# Substitutions in a minibinder against an OsmC family protein

The target was an OsmC family protein from Streptosporangiaceae.

Target sequence: MTSRALSPPVELLLAALGGCNIVTVEPLTAQRGHRMVRLAMTVQAEKIEASRLGPITISYDVELPEGDEKAAEVLRAVAHRVEERYCTVSRALREKTEVGLELP

Starting binder sequence: SEIVRVKMTLTEEKADKLDKLLKKIEKEIEEEGEEDEEAIEEKIAAYLMSHGSEFFPLVEVEVEVEG

Predicted structure:
Amino acid sequence: MTSRALSPPVELLLAALGGCNIVTVEPLTAQRGHRMVRLAMTVQAEKIEASRLGPITISYDVELPEGDEKAAEVLRAVAHRVEERYCTVSRALREKTEVGLELP
Amino acid sequence: SEIVRVKMTLTEEKADKLDKLLKKIEKEIEEEGEEDEEAIEEKIAAYLMSHGSEFFPLVEVEVEVEG
């Protein structure tokens, strides 16, 4: 595997979000009986100001099993449940989990 | 404006490893008496969320910046 080091904090945030989703979506889809031939995703966001992040988009790039007519429907359902209910990082962002600051 | 993209890939080999772990976890849940499919899914998801250090290394990551 070759990849650029994740040094900017935004890249780390997007990687945490993507990783949280993909490592849950694949096995839960497989548990429903639908093994993807290839599963990839892209987490994308625009920096709209020097210190502000715009909307985050998760996109899946999948190769489905030949002859498995239900695979796409199952993938979509599982991906929605993971993003909405199971992924801690997705929920923290969507629900705006508070970040407190305690200074000396 | 700057667009940041993080692409993540779970290869077939690495997905096989996840699937084997999944089957073991599912069996343990069922042996504890849970038969409801939705409840089993929720317990598997909870396990995956609490053991992230075992799974994140399986994912290939690429970063692209545009703009």
């Amino acid at each position: 595997m070759t990849s650029r080091a994740l040094s900017p904090p935004v890249e780390l945030l997007l990687a945490a979000l993507g990783g949280c989703n993909i490592v849950t979506v694949e096995p839960l889809t497989a548990q429903r009986g639908h093994r993807m031939v290839r599963l990839a995703m892209t987490v994308q966001a625009e920096k709209i100001e020097a210190s502000r992040l715009g909307p985050i988009t998760i996109s899946y790039d999948v190769e489905l099993p030949e002859g498995d007519e239900k695979a796409a429907e199952v993938l979509r359902a599982v991906a929605h449940r993971v993003e909405e209910r199971y992924c801690t990082v997705s929920r923290a962002l969507r629900e705006k989990t508070e970040v407190g600051l305690e200074l000396p | 404006s700057e667009i940041v993209r993080v692409k993540m890939t779970l290869t077939e080999e690495k997905a096989d490893k996840l699937d084997k772990l999944l089957k073991k976890i599912e069996k343990e849940i069922e042996e504890e008496g849970e038969e409801d499919e939705e409840a089993i899914e929720e317990k598997i998801a909870a396990y995956l969320m609490s053991h992230g250090s075992e799974f994140f290394p399986l994912v290939e990551v690429e970063v692209e910046v545009e703009g």

All structures and outcomes here were predicted by computation, with scoring at the interface, and none was measured.

## The paired strand and outlying contacts

The first trial made the substitution V6W in the binder's first strand. V6 lay against target L14 and A15 and paired its backbone with target V43. The modelled interaction became much weaker. Tryptophan kept these contacts, reached target S7 and E11, and hydrogen-bonded to the E11 backbone, but packing elsewhere against target I22, P27 and K47 was lost. The bulky ring probably shifted how the binder sat.

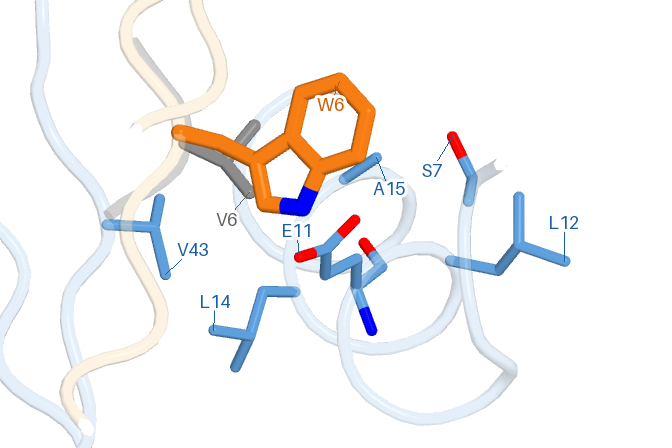
V6W among target S7, E11, L14, A15 and V43, with the old side chain gray, the new one orange and target residues blue. These views use one predicted model apiece and draw its polar contacts as dashes; the text goes by what most predictions agree on, which may be fewer bonds.

V6H put a smaller, polar ring in place of the same valine beside target L14 and A15. This design was predicted to bind worse than the baseline, still the starting sequence. Histidine hydrogen-bonded to target E11 but no longer touched L14, suggesting that a polar bond was a poor exchange for nonpolar packing here.

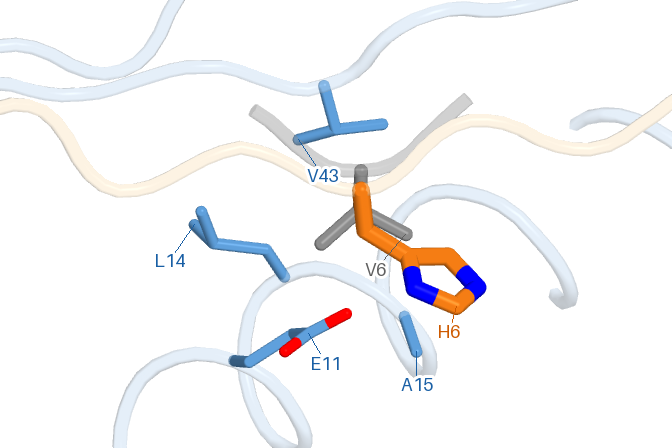
V6H beside target E11, L14, A15 and V43.

Next, R5K replaced an arginine that touched target T42 and hydrogen-bonded to target Q44. The score was essentially unchanged, and the baseline stayed. Lysine touched both residues without the hydrogen bond, which may therefore have contributed little.

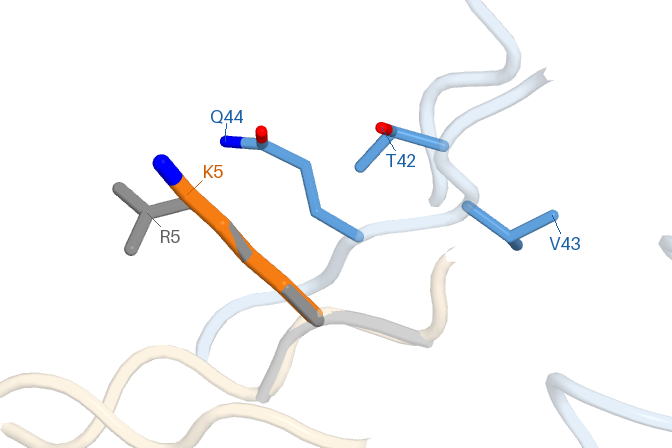
R5K with target T42, V43 and Q44.

V6N was tried together with V63H, in the second strand. The first valine had rested on target L14 and A15, the second on target L6 and E11. The pair was far inferior by the score. Asparagine bonded to the target E11 backbone but left A15, while histidine retained only E11. Reduced nonpolar packing was a plausible cause, though the effects of the two substitutions could not be separated.

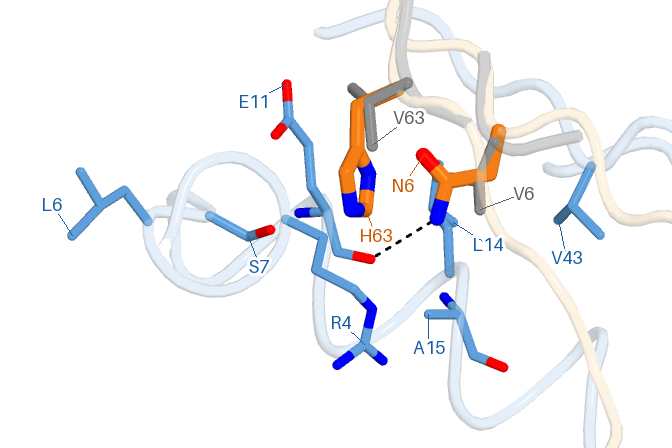
V6N and V63H near target L6, E11, L14, A15 and V43.

Another trial combined T9N, where threonine touched target A40, with E26N in the binder's first helix, where glutamate hydrogen-bonded to target Q31. Predicted binding stayed about the same, and neither was kept. Binder N9 only grazed the target, while N26 preserved the bond to Q31, which apparently needed no charge.

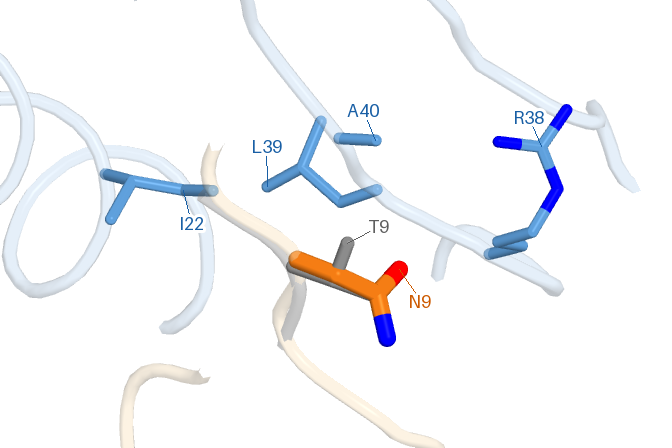
T9N near target I22, R38, L39 and A40.

V6F returned to the valine facing target L14 and A15. The modelled interaction weakened. Phenylalanine touched both residues and target E11, but binder V4 lost contact with target V10. Since even a wholly nonpolar ring fell short of valine, size and shape seemed to matter at this position.

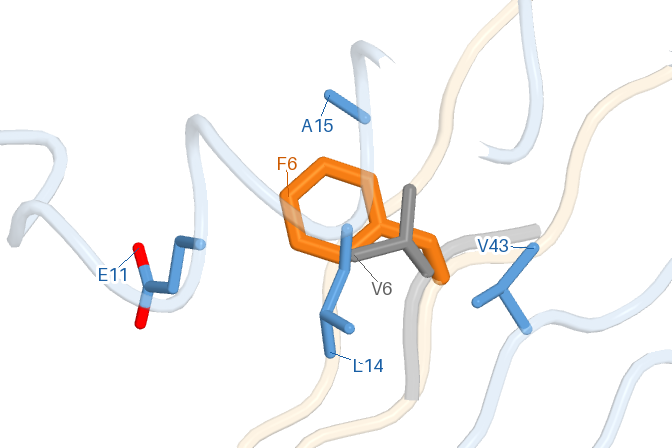
V6F against target E11, L14, A15 and V43.

K7H replaced a lysine that only brushed target A40, M41 and T42. The design was predicted to bind better and became the baseline. Histidine lay against target T42 and hydrogen-bonded to it, although binder E26 lost its bond to target Q31. The shorter, stiffer side chain probably met the neighboring strand more steadily than lysine had.

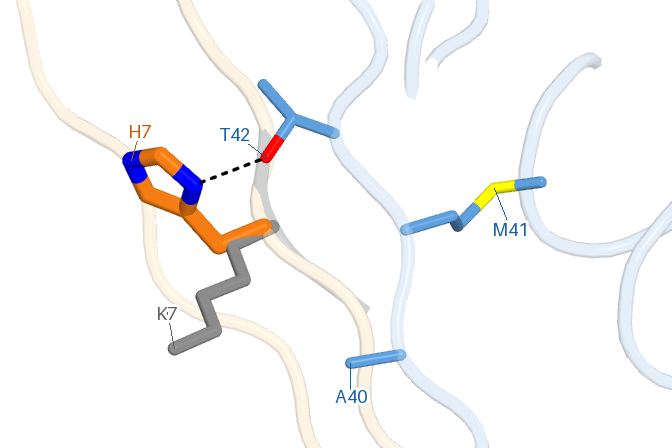
K7H opposite target A40, M41 and T42.

## The helices and the ends of the first strand

With H7 in place, E12M changed a residue in the first helix that had only marginal contact with target R35 and V37. The result was inferior by the score. Methionine likewise only skimmed target R35 through V37, and binder L10 lost contact with target I22. The local contacts did not explain the decline.

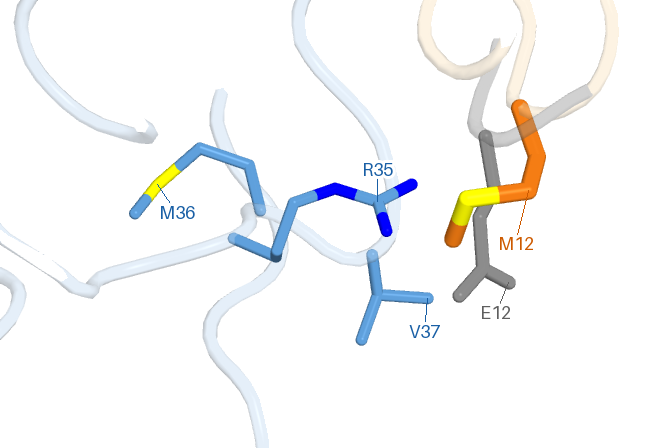
E12M near target R35, M36 and V37.

I3D and I44H were made together. Binder I3 had rested on target Q44 and E46, and I44, in the second helix, on target L28 and Q31. This variant was predicted to bind much worse. Aspartate gave up the packing and brought a negative charge close to target E46, whereas histidine kept the old partners. Repulsion was a likely contributor, but neither substitution was tested alone.

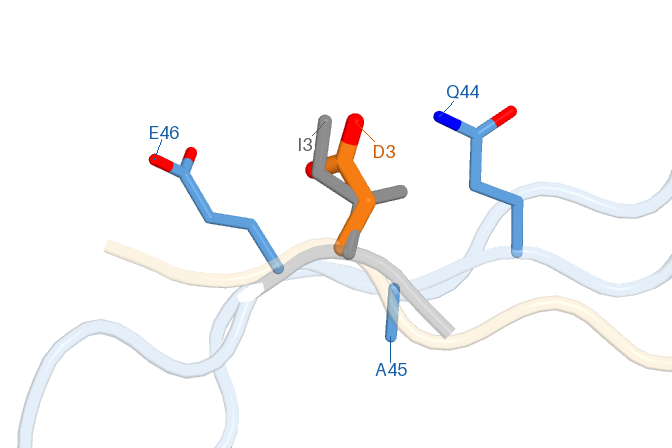
I3D beside target Q44, A45 and E46.

F55M exchanged a ring in the second helix, lying on target V23, for a flexible chain. The modelled interaction held steady, and the baseline was retained. Methionine also covered V23, so the contact did not appear to require an aromatic group.

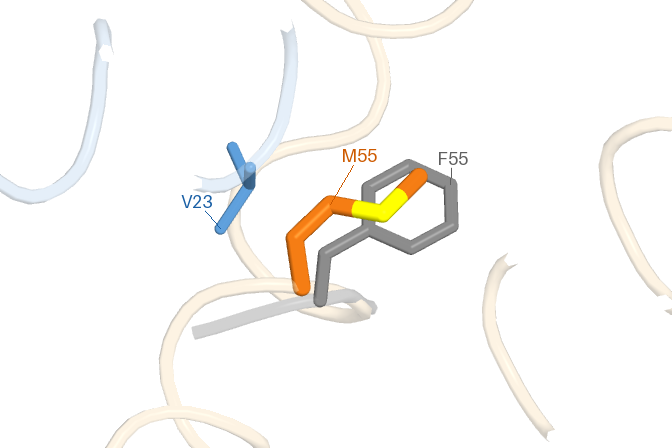
F55M next to target V23.

In the same helix, E42N replaced a glutamate that leaned on target Y86. The design scored about level with the baseline and was not adopted. Asparagine hydrogen-bonded to Y86, while binder E37 lost its salt bridge to target R32, changes that may have offset each other.

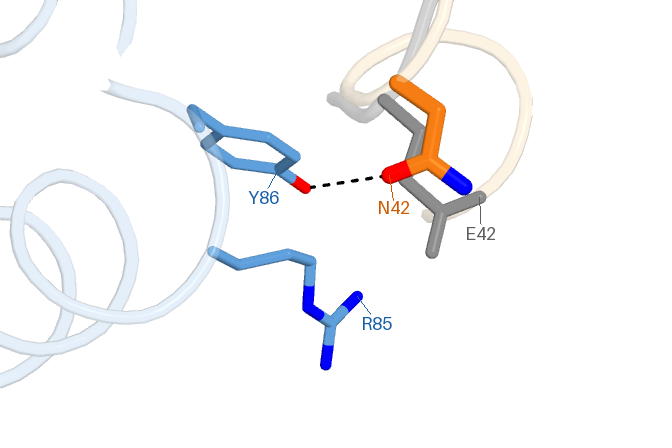
E42N with target R85 and Y86.

T9L revisited the strand threonine, which in this baseline touched target R38 and A40. Predicted binding was much the same, so threonine stayed. Leucine contacted only R38. Together with the earlier asparagine variant, this suggested a tolerant position.

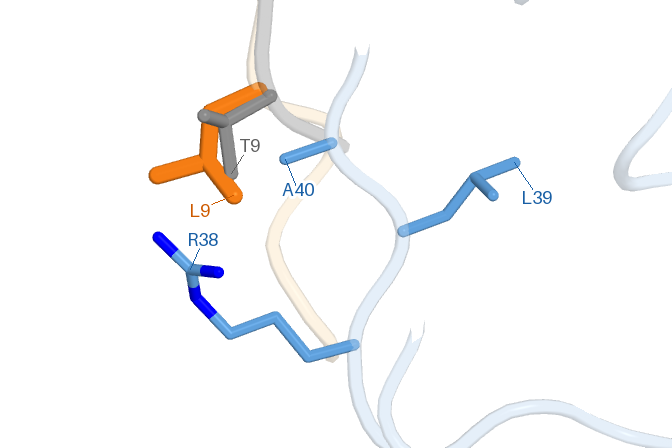
T9L opposite target R38, L39 and A40.

M8L was paired with D19N in the first helix. Binder M8 had touched target A15, G18, G19 and M41, and binder D19 had formed a salt bridge with target R35 while sitting near the negative target E26. The modelled interaction grew stronger, and both substitutions joined the baseline. Leucine kept the contact with target G18 and the packing and backbone pairing with M41. Asparagine lost the salt bridge but hydrogen-bonded to target E26, which binder L18 now touched too. Relief of charge repulsion may have helped, as may the fit of leucine, but the trial did not distinguish them.

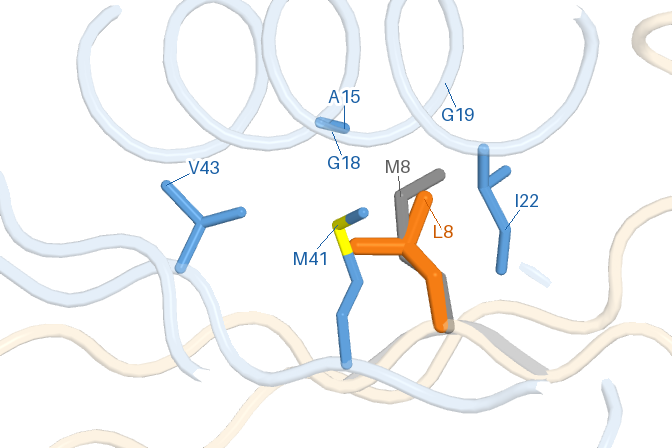
M8L among target A15, G18, G19, I22, M41 and V43.

## The second helix and the C-terminal segment

I44E and E62L came next. Binder I44 sat against target L28 and Q31, while E62, in the second strand, had no lasting contact with the target. By the score, the pair was far inferior to the baseline. Glutamate scarcely reached L28 and Q31, and leucine made no steady contact either. Lost packing at position 44 seemed the likelier cause, though an indirect effect of E62L could not be excluded.

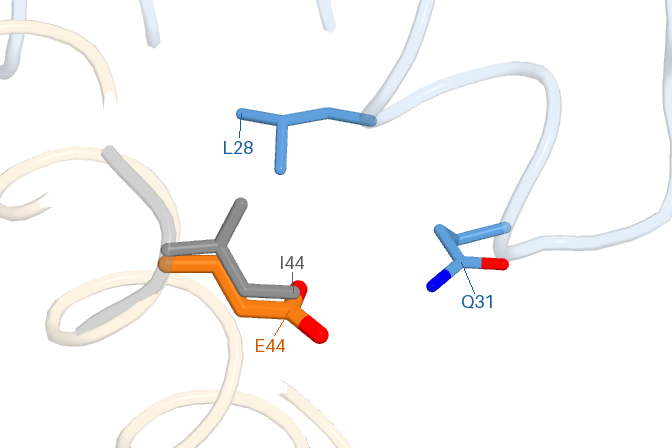
I44E beside target L28 and Q31.

E42A and M49Q altered a glutamate touching target Y86 and a methionine touching target C20 and C87. The modelled interaction was about as strong as before, and the pair was not kept. Alanine largely withdrew from Y86. Glutamine left target C20, lay against Y86 and C87, and hydrogen-bonded to T24 and T88, perhaps making up for the lost packing.

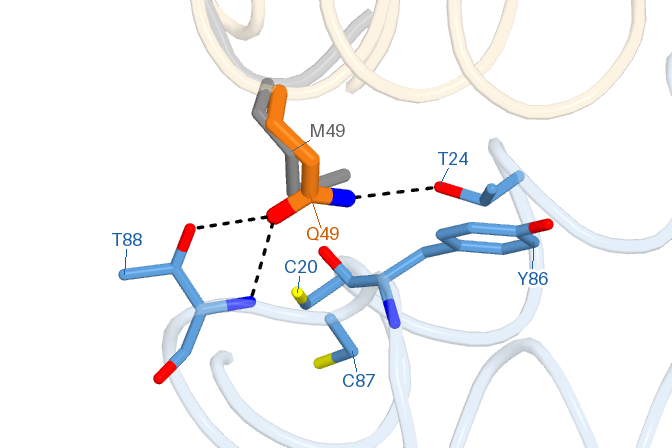
M49Q, from the paired trial, with target C20, T24, Y86, C87 and T88.

M49Q was then tried alone, again replacing the methionine beside target C20 and C87. It was predicted to bind about as well as the baseline, which remained in place. Glutamine made the same contacts as in the paired trial, suggesting that nearby threonines let this site accept a polar amide. The comparison also implied that E42A had mattered little.

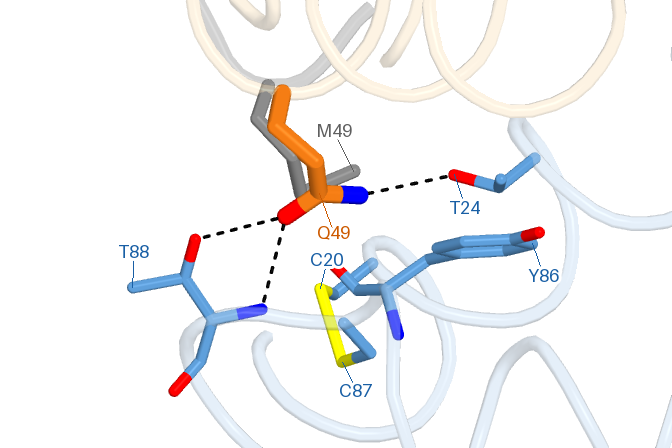
M49Q alone with target C20, T24, Y86, C87 and T88.

G67Q added a side chain to the binder's terminal glycine, which had no stable partner on the target. The score hardly moved, and glycine was retained. Glutamine found no partner either, probably because it lay too far from the interface.

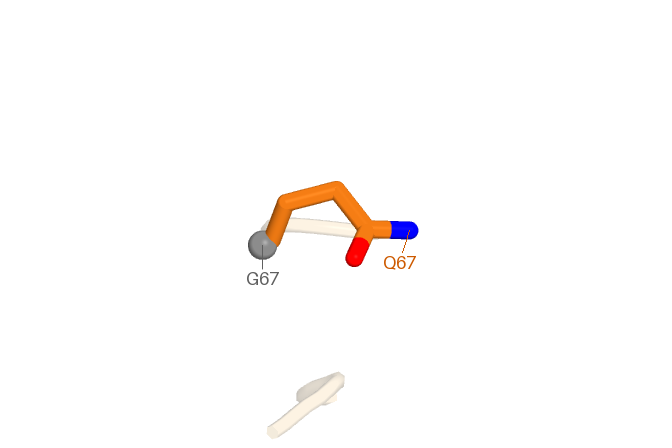
G67Q, with no target residue near enough to be drawn.

## The whole interface

The best design carried K7H, M8L and D19N. It was predicted to bind better than the starting design, and its interface was modelled with confidence.

Final binder sequence: SEIVRVHLTLTEEKADKLNKLLKKIEKEIEEEGEEDEEAIEEKIAAYLMSHGSEFFPLVEVEVEVEG

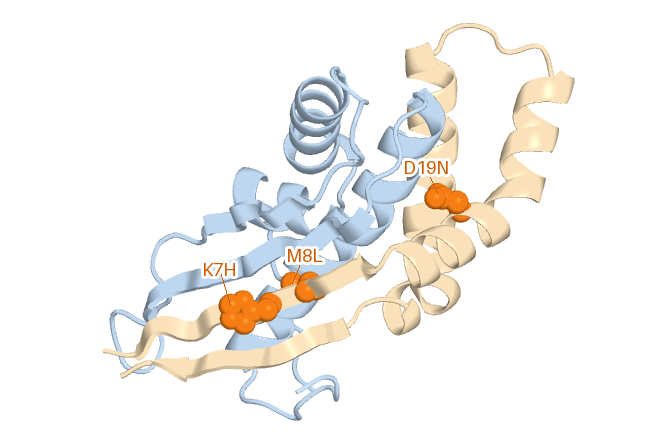
The final complex, with the target pale blue, the binder pale orange and the side chains changed by K7H, M8L and D19N as orange spheres.

The predictions favored a binder strand whose positions 2, 4, 6, 8 and 10 paired through the backbone with target K47, A45, V43, M41 and L39. Along it, they preferred compact, nonpolar valine at position 6 and a histidine able to bond to target T42 at position 7. Leucine at 8 and neutral asparagine at 19, facing target E26, were favored as a pair.

On the helical side, the favored design placed nonpolar binder I44 on target L28 and Q31, L48 on target T24 and P27, and F55 on target V23, where methionine also served. Acidic binder D16, E37, E38 and E41 met target arginines, though these pairings were never varied directly. Binder positions 5, 9, 42, 49 and 67 tolerated the alternatives tried.

The predictions argued against rings at binder position 6 and methionine at 12. With less certainty, because the evidence came from paired substitutions, they also argued against polar replacements for binder V6, I44 and V63, and against negative charges next to target E26 or E46.